Scientist: The target is a carrier domain-containing protein: MTDSAIDLSASDPAAEAAAGHAAAPDPELRARVLTGIGELLPRVLKRELAEVAENACLFDDLGLTSASTLELILELEDSLELQIDVEEIGEDDLRSVGSLADFVAGHTIGED

The starting minibinder is: PPNLPPGQQYTANFQLMVRVIREIERAGPGAMEAILQRELGGSPEMVRATRRIARKRLRIQRRRRARRQ

Backbone model:
């Protein structure tokens, strides 16, 4: 009964192909990273959070410390089963939830 | 200088922990606690976080080395 799993036309593949949109960094990976950050933040901050905006600043708005940010990254690596290239993280990458997600989606190390 | 604005101190401390992880990876597990105390001993929070990820990185290194043999 489930062979019609046709969520098929949920996106419009023909329109996307015709439009010639260049692939951004994998949008599914970025979305998974954002979801993971949102799920992990309450545990790392030890408080309940409403929905977290992408432009929320990790230090200024969310109050992460340097140590808790590193812990977030460790937990994110475990949750997503990937290795994040933390040696390449710069000041701009640490600014907000969105900038961290952009970095993670673009800077993973192999698969392990 | 020790009077960095709080946001710059946040970034500098993060980058310090990353440098410490790399030093531990280079020196090996036997040197880990000495390096942690020397570089981060003023902050138990930073020591704890850095130890956790350094242990993970060393475990990954051991598995990769074992596979190549």
């Amino acid at each position: 009964m489930t062979d019609s799993a046709i969520d098929l036309s949920a996106s419009d593949p023909a329109a996307e192909a015709a439009a010639g949109h260049a692939a951004a960094p994998d949008p599914e990976l970025r979305a998974r990273v954002l979801t993971g950050i949102g799920e992990l933040l309450p545990r790392v901050l030890k408080r309940e959070l409403a929905e977290v905006a992408e432009n929320a600043c990790l230090f200024d708005d969310l109050g992460l410390t340097s140590a808790s940010t590193l812990e977030l990254i460790l937990e994110l690596e475990d949750s997503l089963e990937l290795q994040i290239d933390v040696e390449e993280i710069g000041e701009d990458d640490l600014r907000s939830v969105g900038s961290l997600a952009d970095f993670v989606a673009g800077h993973t190390i192999g698969e392990d | 200088p020790p009077n960095l604005p709080p946001g710059q101190q946040y970034t500098a401390n993060f980058q310090l922990m990353v440098r410490v992880i790399r030093e531990i990876e280079r020196a090996g597990p036997g040197a880990m606690e000495a390096i942690l105390q020397r570089e981060l001993g003023g902050s138990p929070e930073m020591v704890r976080a850095t130890r956790r990820i350094a242990r993970k990185r060393l475990r990954i290194q051991r598995r990769r080395r074992a596979r190549r043999q």

Where do they meet?

Colleague: Binder helices 1 and 3 cover a largely helical site. The target offers a hydrophobic patch of L70, I73, L74, V86, I89 and L94, with F59, T65, S66 and T69 to one side and acidic residues around the rim. Every structure and binding outcome here is computed, not measured. Substitutions name binder residues; the partners they touch are the target's.

Scientist: In helix 1, Y10 packs against target F59 and T65 and hydrogen-bonds to S66 and T69. In helix 3, E45 hydrogen-bonds to T65 and touches A67. Does Y10W with E45F hurt or help?

Colleague: It hurts predicted binding badly. The binder shifts, W10 reaches L94 but loses F59 and both hydrogen bonds, and F45 finds no stable partner. Larger rings seem poor replacements for those polar links.

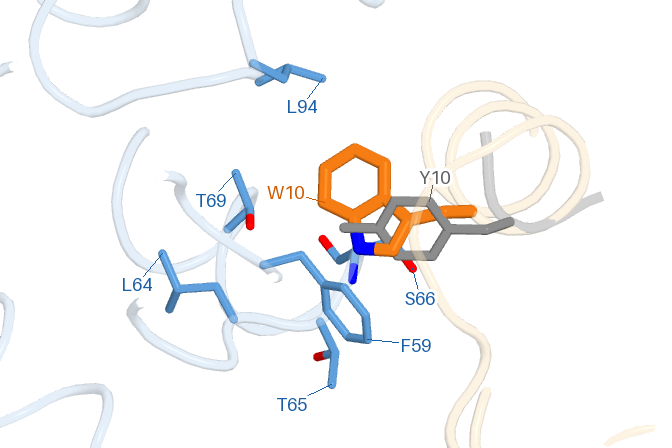
Y10W near target F59, T69 and L94, with the old side chain gray, the new orange and target residues blue. These views use one predicted model apiece and draw its polar contacts as dashes; the text goes by what most predictions agree on, which may be fewer bonds.

Scientist: R22 rests against target E87, and R48 forms a salt bridge with E71. Does R22Y with R48K favour binding or disfavour it?

Colleague: The prediction strongly disfavours it. Y22 contacts V86 and E87, but K48 holds nothing steadily and binder E45 loses its hydrogen bond. Helix 3 may be less well anchored.

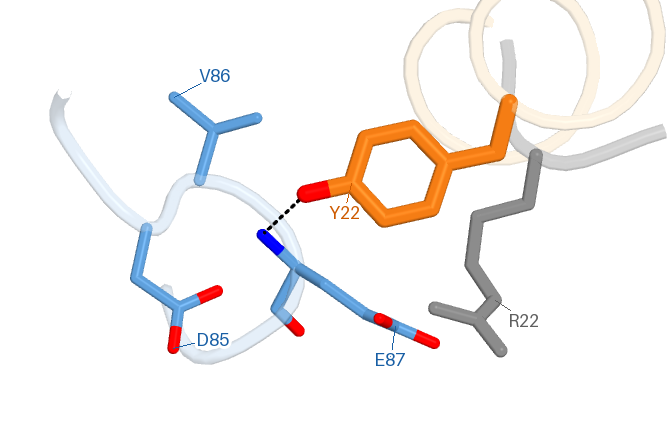
R22Y beside target V86 and E87.

Scientist: T11 touches target E91, while I60 grazes Q83. What is the net effect of T11A with I60M?

Colleague: A predicted loss. A11 keeps E91 and M60 has no lasting contact. Binder R52 also lets go of L74 and E75, which may explain the decline.

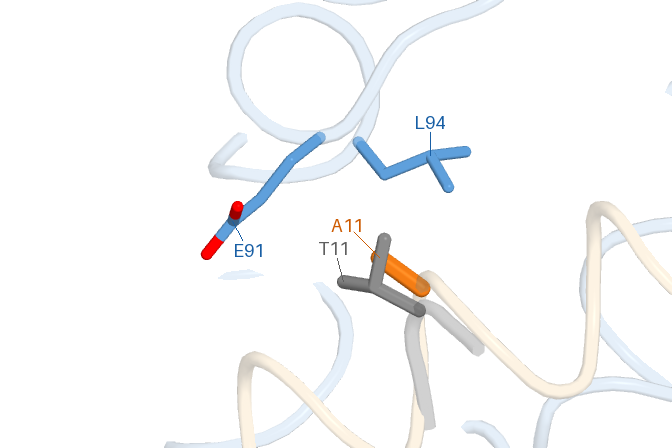
T11A with target E91 and L94.

Scientist: M17 lies against target S66, A67 and L70, and R22 against E87. I only have budget for improvements. Does M17Q with R22E qualify?

Colleague: It qualifies; predicted binding rises, making this the current lead. Q17 keeps L70 and hydrogen-bonds to S66 and the A67 backbone, plausibly suiting that polar edge. E22 puts like charge near E87, so its contacts suggest no benefit, though neither substitution is isolated.

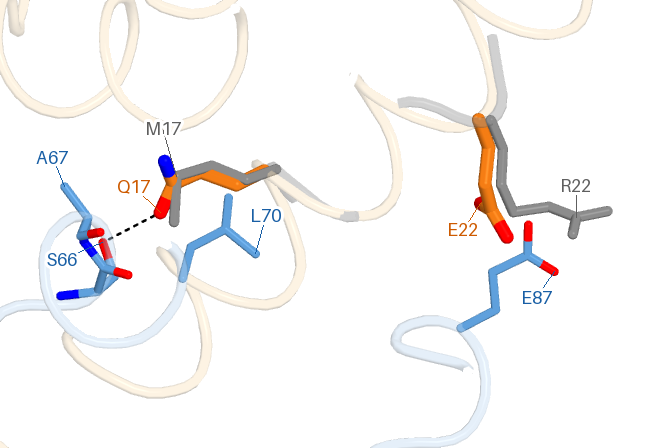
M17Q and R22E with target S66, A67, L70 and E87.

Scientist: F14 nestles among target T69, L70, I73, I89 and L94, and I53 touches L70 and L74. Would F14M with I53R hurt or help the current lead?

Colleague: It hurts greatly in the model. M14 retains only L70. R53 touches L74 and V86 and pairs with E77, but binder R57 loses that partner. Poorer filling of the hydrophobic patch is a likely cause.

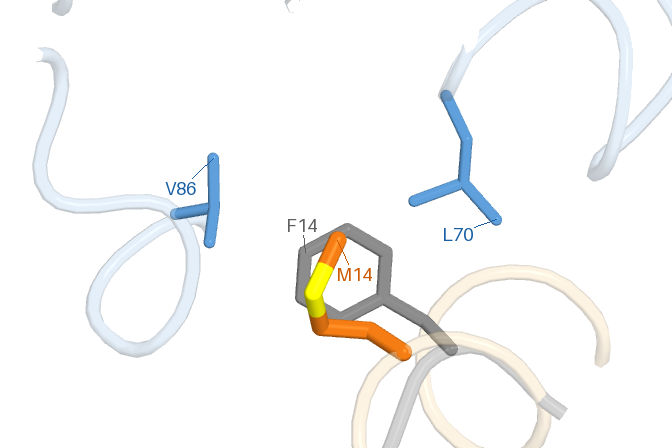
F14M near target L70 and V86.

Scientist: Y10 now also touches target L64 and still hydrogen-bonds to T69; N13 skims S66. Does Y10R with N13T favour binding?

Colleague: It is heavily disfavoured computationally. T13 meets S66, and R10 keeps F59 and pairs with D60, but the binder shifts and the T69 bond disappears. A salt bridge apparently cannot replace the ring's fit.

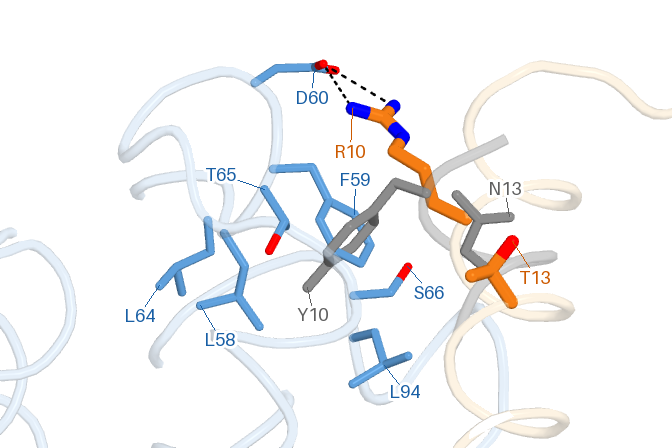
Y10R and N13T near target F59, D60 and S66.

Scientist: F14 fills the hydrophobic patch, while R57 pairs with target E77 and hydrogen-bonds to the I84 backbone. What is the net effect of F14S with R57E?

Colleague: A large predicted loss, with no reliable placement of the binder. Presumably serine leaves the patch unfilled and glutamate repels E77.

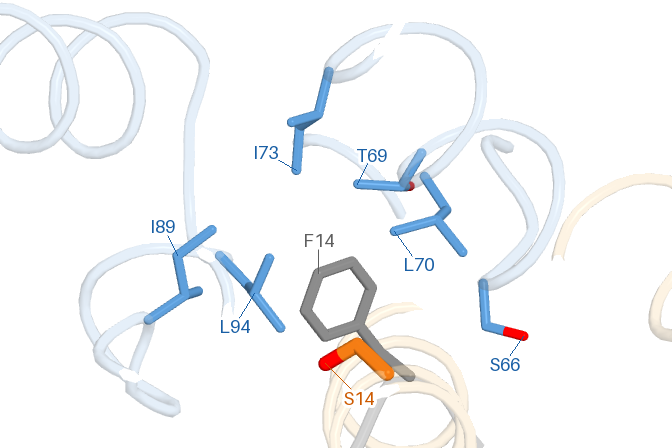
F14S overlaid on the earlier pose, near target L70, I73, I89 and L94.

Scientist: Y10 spans target F59 through T69, and M46 brushes S66 and A67. Is Y10M with M46Y worth my budget?

Colleague: No, predicted binding falls sharply. M10 keeps only F59 and T65, while Y46 merely grazes S66. A flexible chain probably covers this surface less well than tyrosine.

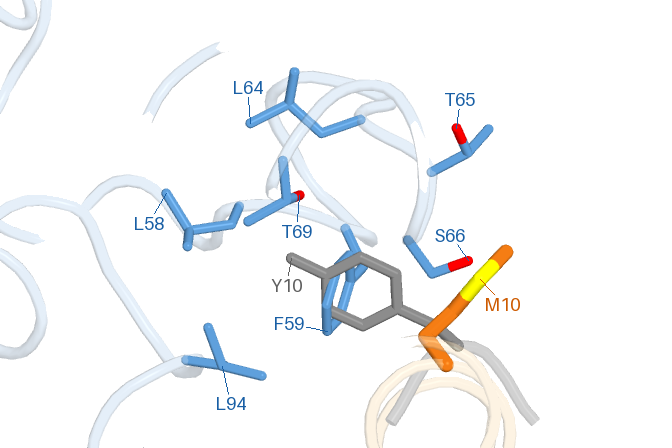
Y10M near target F59, T65 and T69.

Scientist: I21 touches target L70, and E22 sits by E87. Does I21N with E22R hurt or help?

Colleague: It hurts, by the prediction. R22 gains a salt bridge to E87, but the binder shifts, N21 hardly reaches L70, and binder Q17 loses it. Lost hydrophobic packing may outweigh the charge pairing.

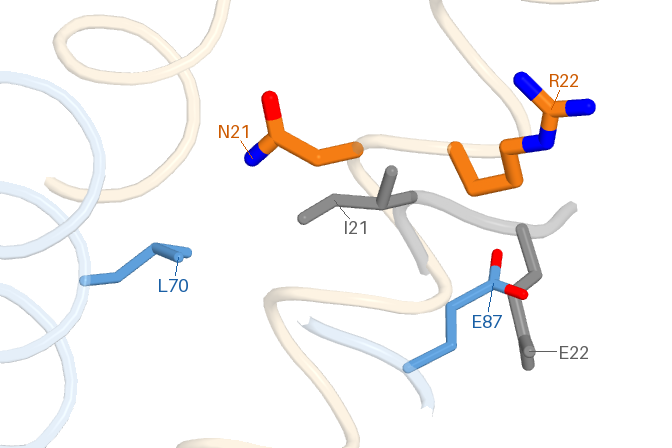
E22R and I21N with target E87 and L70.

Scientist: Take Y10, bonded to target T69, and I21, against L70. Is Y10L with I21F favoured or disfavoured?

Colleague: Strongly disfavoured in the model. The pose moves, L10 holds only F59 and T65, and F21 has no settled contact. Hydrophobicity without the matching shape seems insufficient.

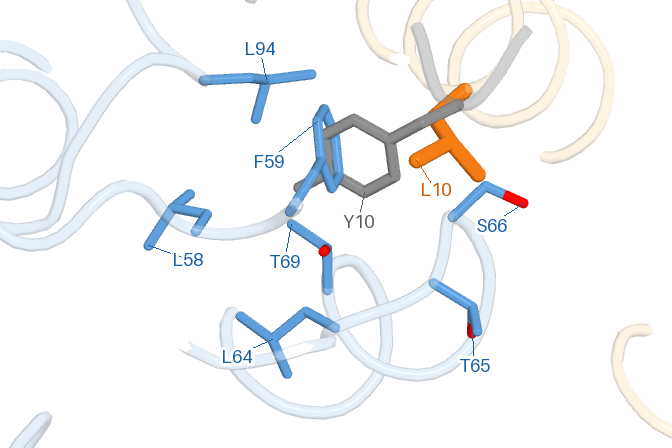
Y10L near target F59, T65 and T69.

Scientist: Y10's hydroxyl can bond to target T69, and K56 pairs with E77 and D78. What is the net effect of Y10F with K56R?

Colleague: A predicted loss. F10 preserves the packing but lacks the hydrogen bond, while R56 keeps both salt bridges and touches L74. That points toward the missing hydroxyl, without proving it.

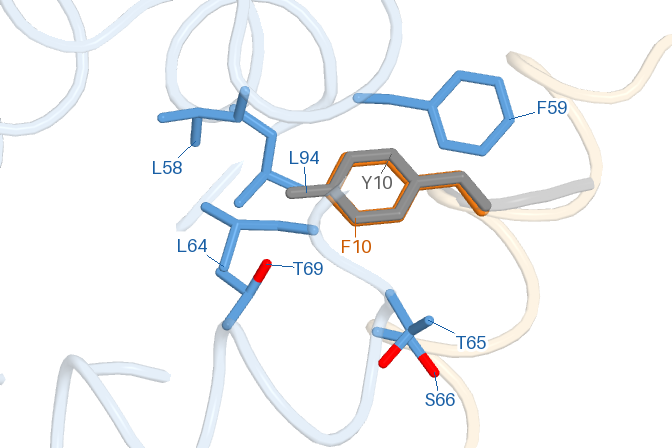
Y10F near target F59, L64 and T69.

Scientist: I21 contacts target L70, and E22 contacts E87. Does I21Y with E22M qualify as an improvement?

Colleague: It doesn't; expected binding drops steeply. Both new residues keep those partners, and the like-charge pairing disappears. Binder Y10 loses L64 and R52 loses L74, but the contacts don't readily explain so large a drop.

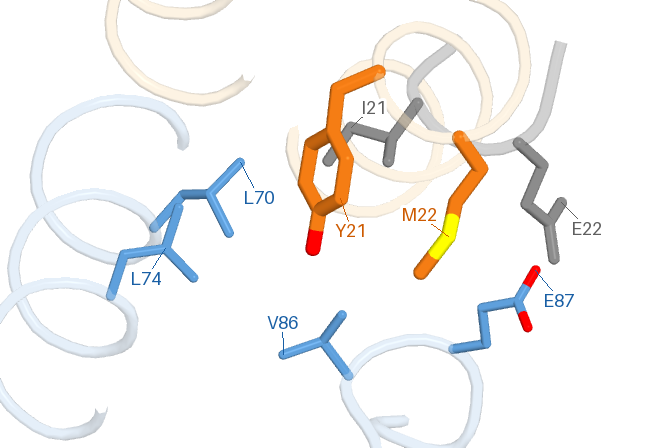
E22M and I21Y with target E87 and L70.

Scientist: T11 touches target E91, and I53 touches L70 and L74. Does T11A with I53F hurt or help?

Colleague: It helps predicted binding and becomes the current lead, retaining Q17 and E22. A11 keeps E91, while F53 extends its packing to I73 and V86, and binder Q15 hydrogen-bonds to the I89 backbone. Fuller hydrophobic coverage is the likeliest reason, although T11A may contribute.

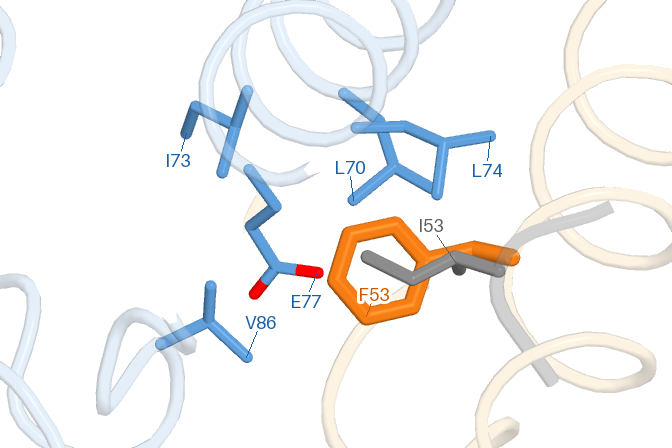
I53F among target L70, I73, L74 and V86.

Scientist: N13 skims target S66, while E45 hydrogen-bonds to T65 and touches A67. Does N13Q with E45T favour or disfavour binding?

Colleague: Neither, the prediction suggests, so the current lead stays. Q13 remains peripheral and T45 only brushes A67. The T65 bond looks dispensable here, perhaps offset by binder Q17 regaining its bond to the A67 backbone.

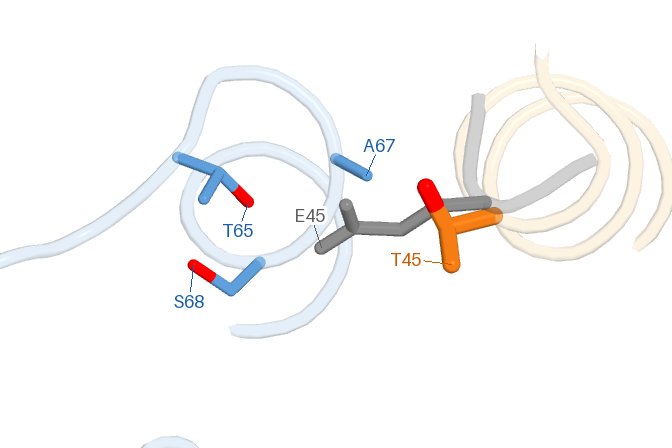
E45T near target T65 and A67.

Scientist: F53 covers target L70, I73, L74 and V86; R63 has no regular partner. What is the net effect of F53Y with R63N?

Colleague: Essentially none is predicted, and neither is kept. Y53 loses I73 but hydrogen-bonds to E77, while N63 stays unengaged. Binder R57 trades E77, Q83 and I84 for a salt bridge to E87. These exchanges may cancel.

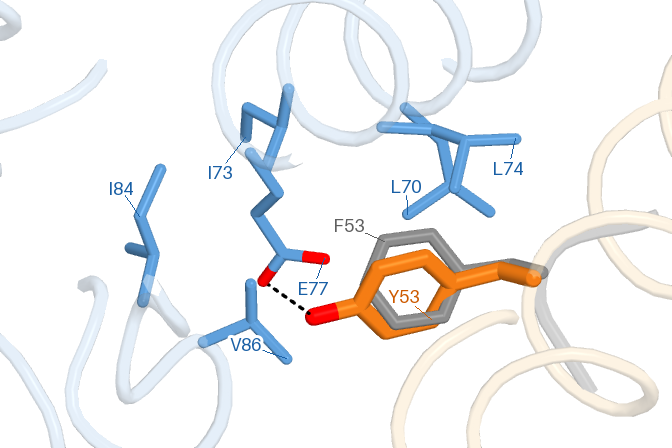
F53Y near target I73, L74 and E77.

Scientist: Q17 touches target L70 and bonds to the S66 backbone; R57 engages E77, Q83 and I84. Does Q17K with R57Q earn a place in my budget?

Colleague: No, modelled binding goes down. K17 still bonds to S66 and touches L70, but Q57 only grazes E77, and binder R64 loses its bond to Q83. Losing arginine's charge and reach is the likelier cost.

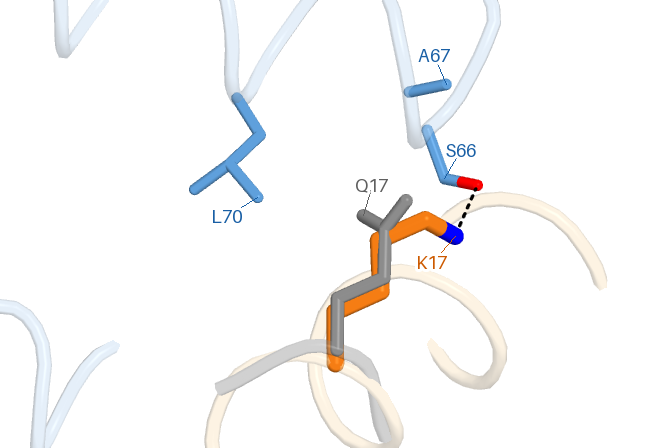
Q17K with target S66, A67 and L70.

Scientist: Q17 sits against target S66 and L70, and A49 against A67 and E71. Would Q17M with A49V hurt or help?

Colleague: Neither, as predicted, so the current lead stands. M17 packs on S66, A67 and L70 without hydrogen bonding; V49 reaches L70 as binder I21 loses it. Glutamine seems replaceable, at least alongside valine.

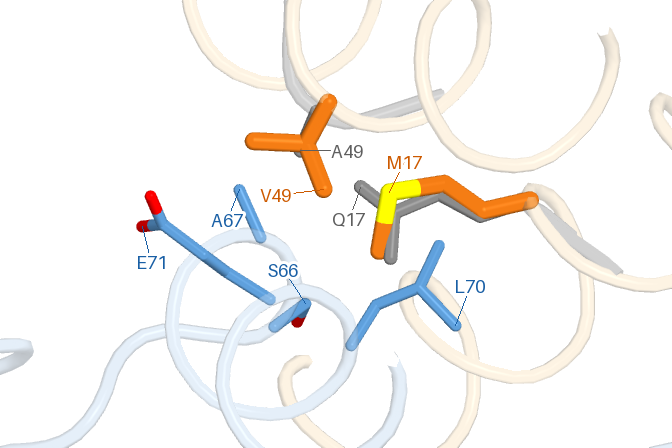
Q17M and A49V with target S66, A67, L70 and E71.

Scientist: F14 and F53 both press on target L70 and I73. Does F14P with F53L favour binding or disfavour it?

Colleague: The model disfavours it severely and finds no trustworthy pose. Both rings are gone, and proline may also distort helix 1.

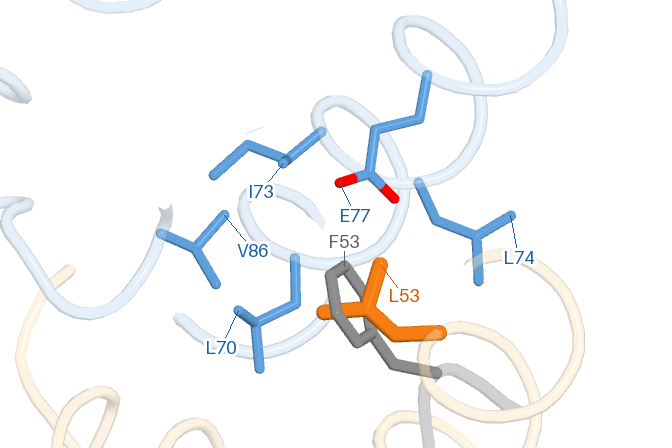
F53L near target L70, I73, L74 and V86.

Scientist: Which design comes out best overall?

Colleague: The one carrying T11A, M17Q, R22E and I53F, with a confidently modelled interface and better predicted binding than the start: PPNLPPGQQYAANFQLQVRVIEEIERAGPGAMEAILQRELGGSPEMVRATRRFARKRLRIQRRRRARRQ

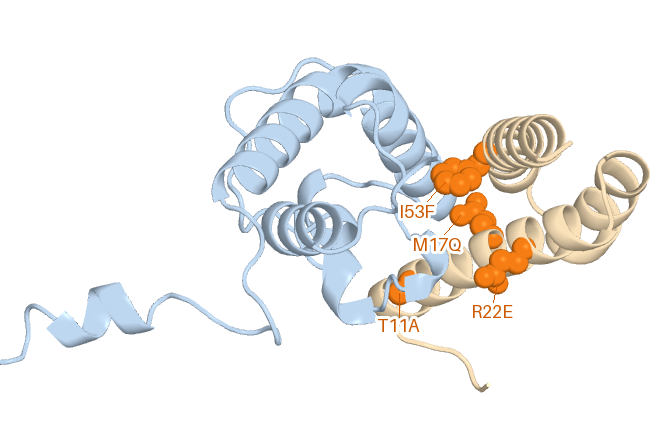
The final complex, target pale blue and binder pale orange, with side chains changed from the start as orange spheres.

Scientist: So what does this target want?

Colleague: The predictions favour aromatic coverage of its hydrophobic patch: phenylalanine at binder position 14, and phenylalanine or tyrosine at 53. They favour tyrosine at 10, combining packing near target F59 with a hydrogen bond to T69, and isoleucine at 21 beside L70. Positive side chains at 52, 56 and 57 suit target E75, E77 and D78. Position 17 appears to accept glutamine or methionine, and 13 and 45 tolerate some change.

Because the substitutions come in pairs, individual effects remain inferences. Still, the predictions argue against replacing Y10 or F14, putting a ring or asparagine at 21, removing the positive charge at 57, or trading hydrophobic packing for an extra salt bridge.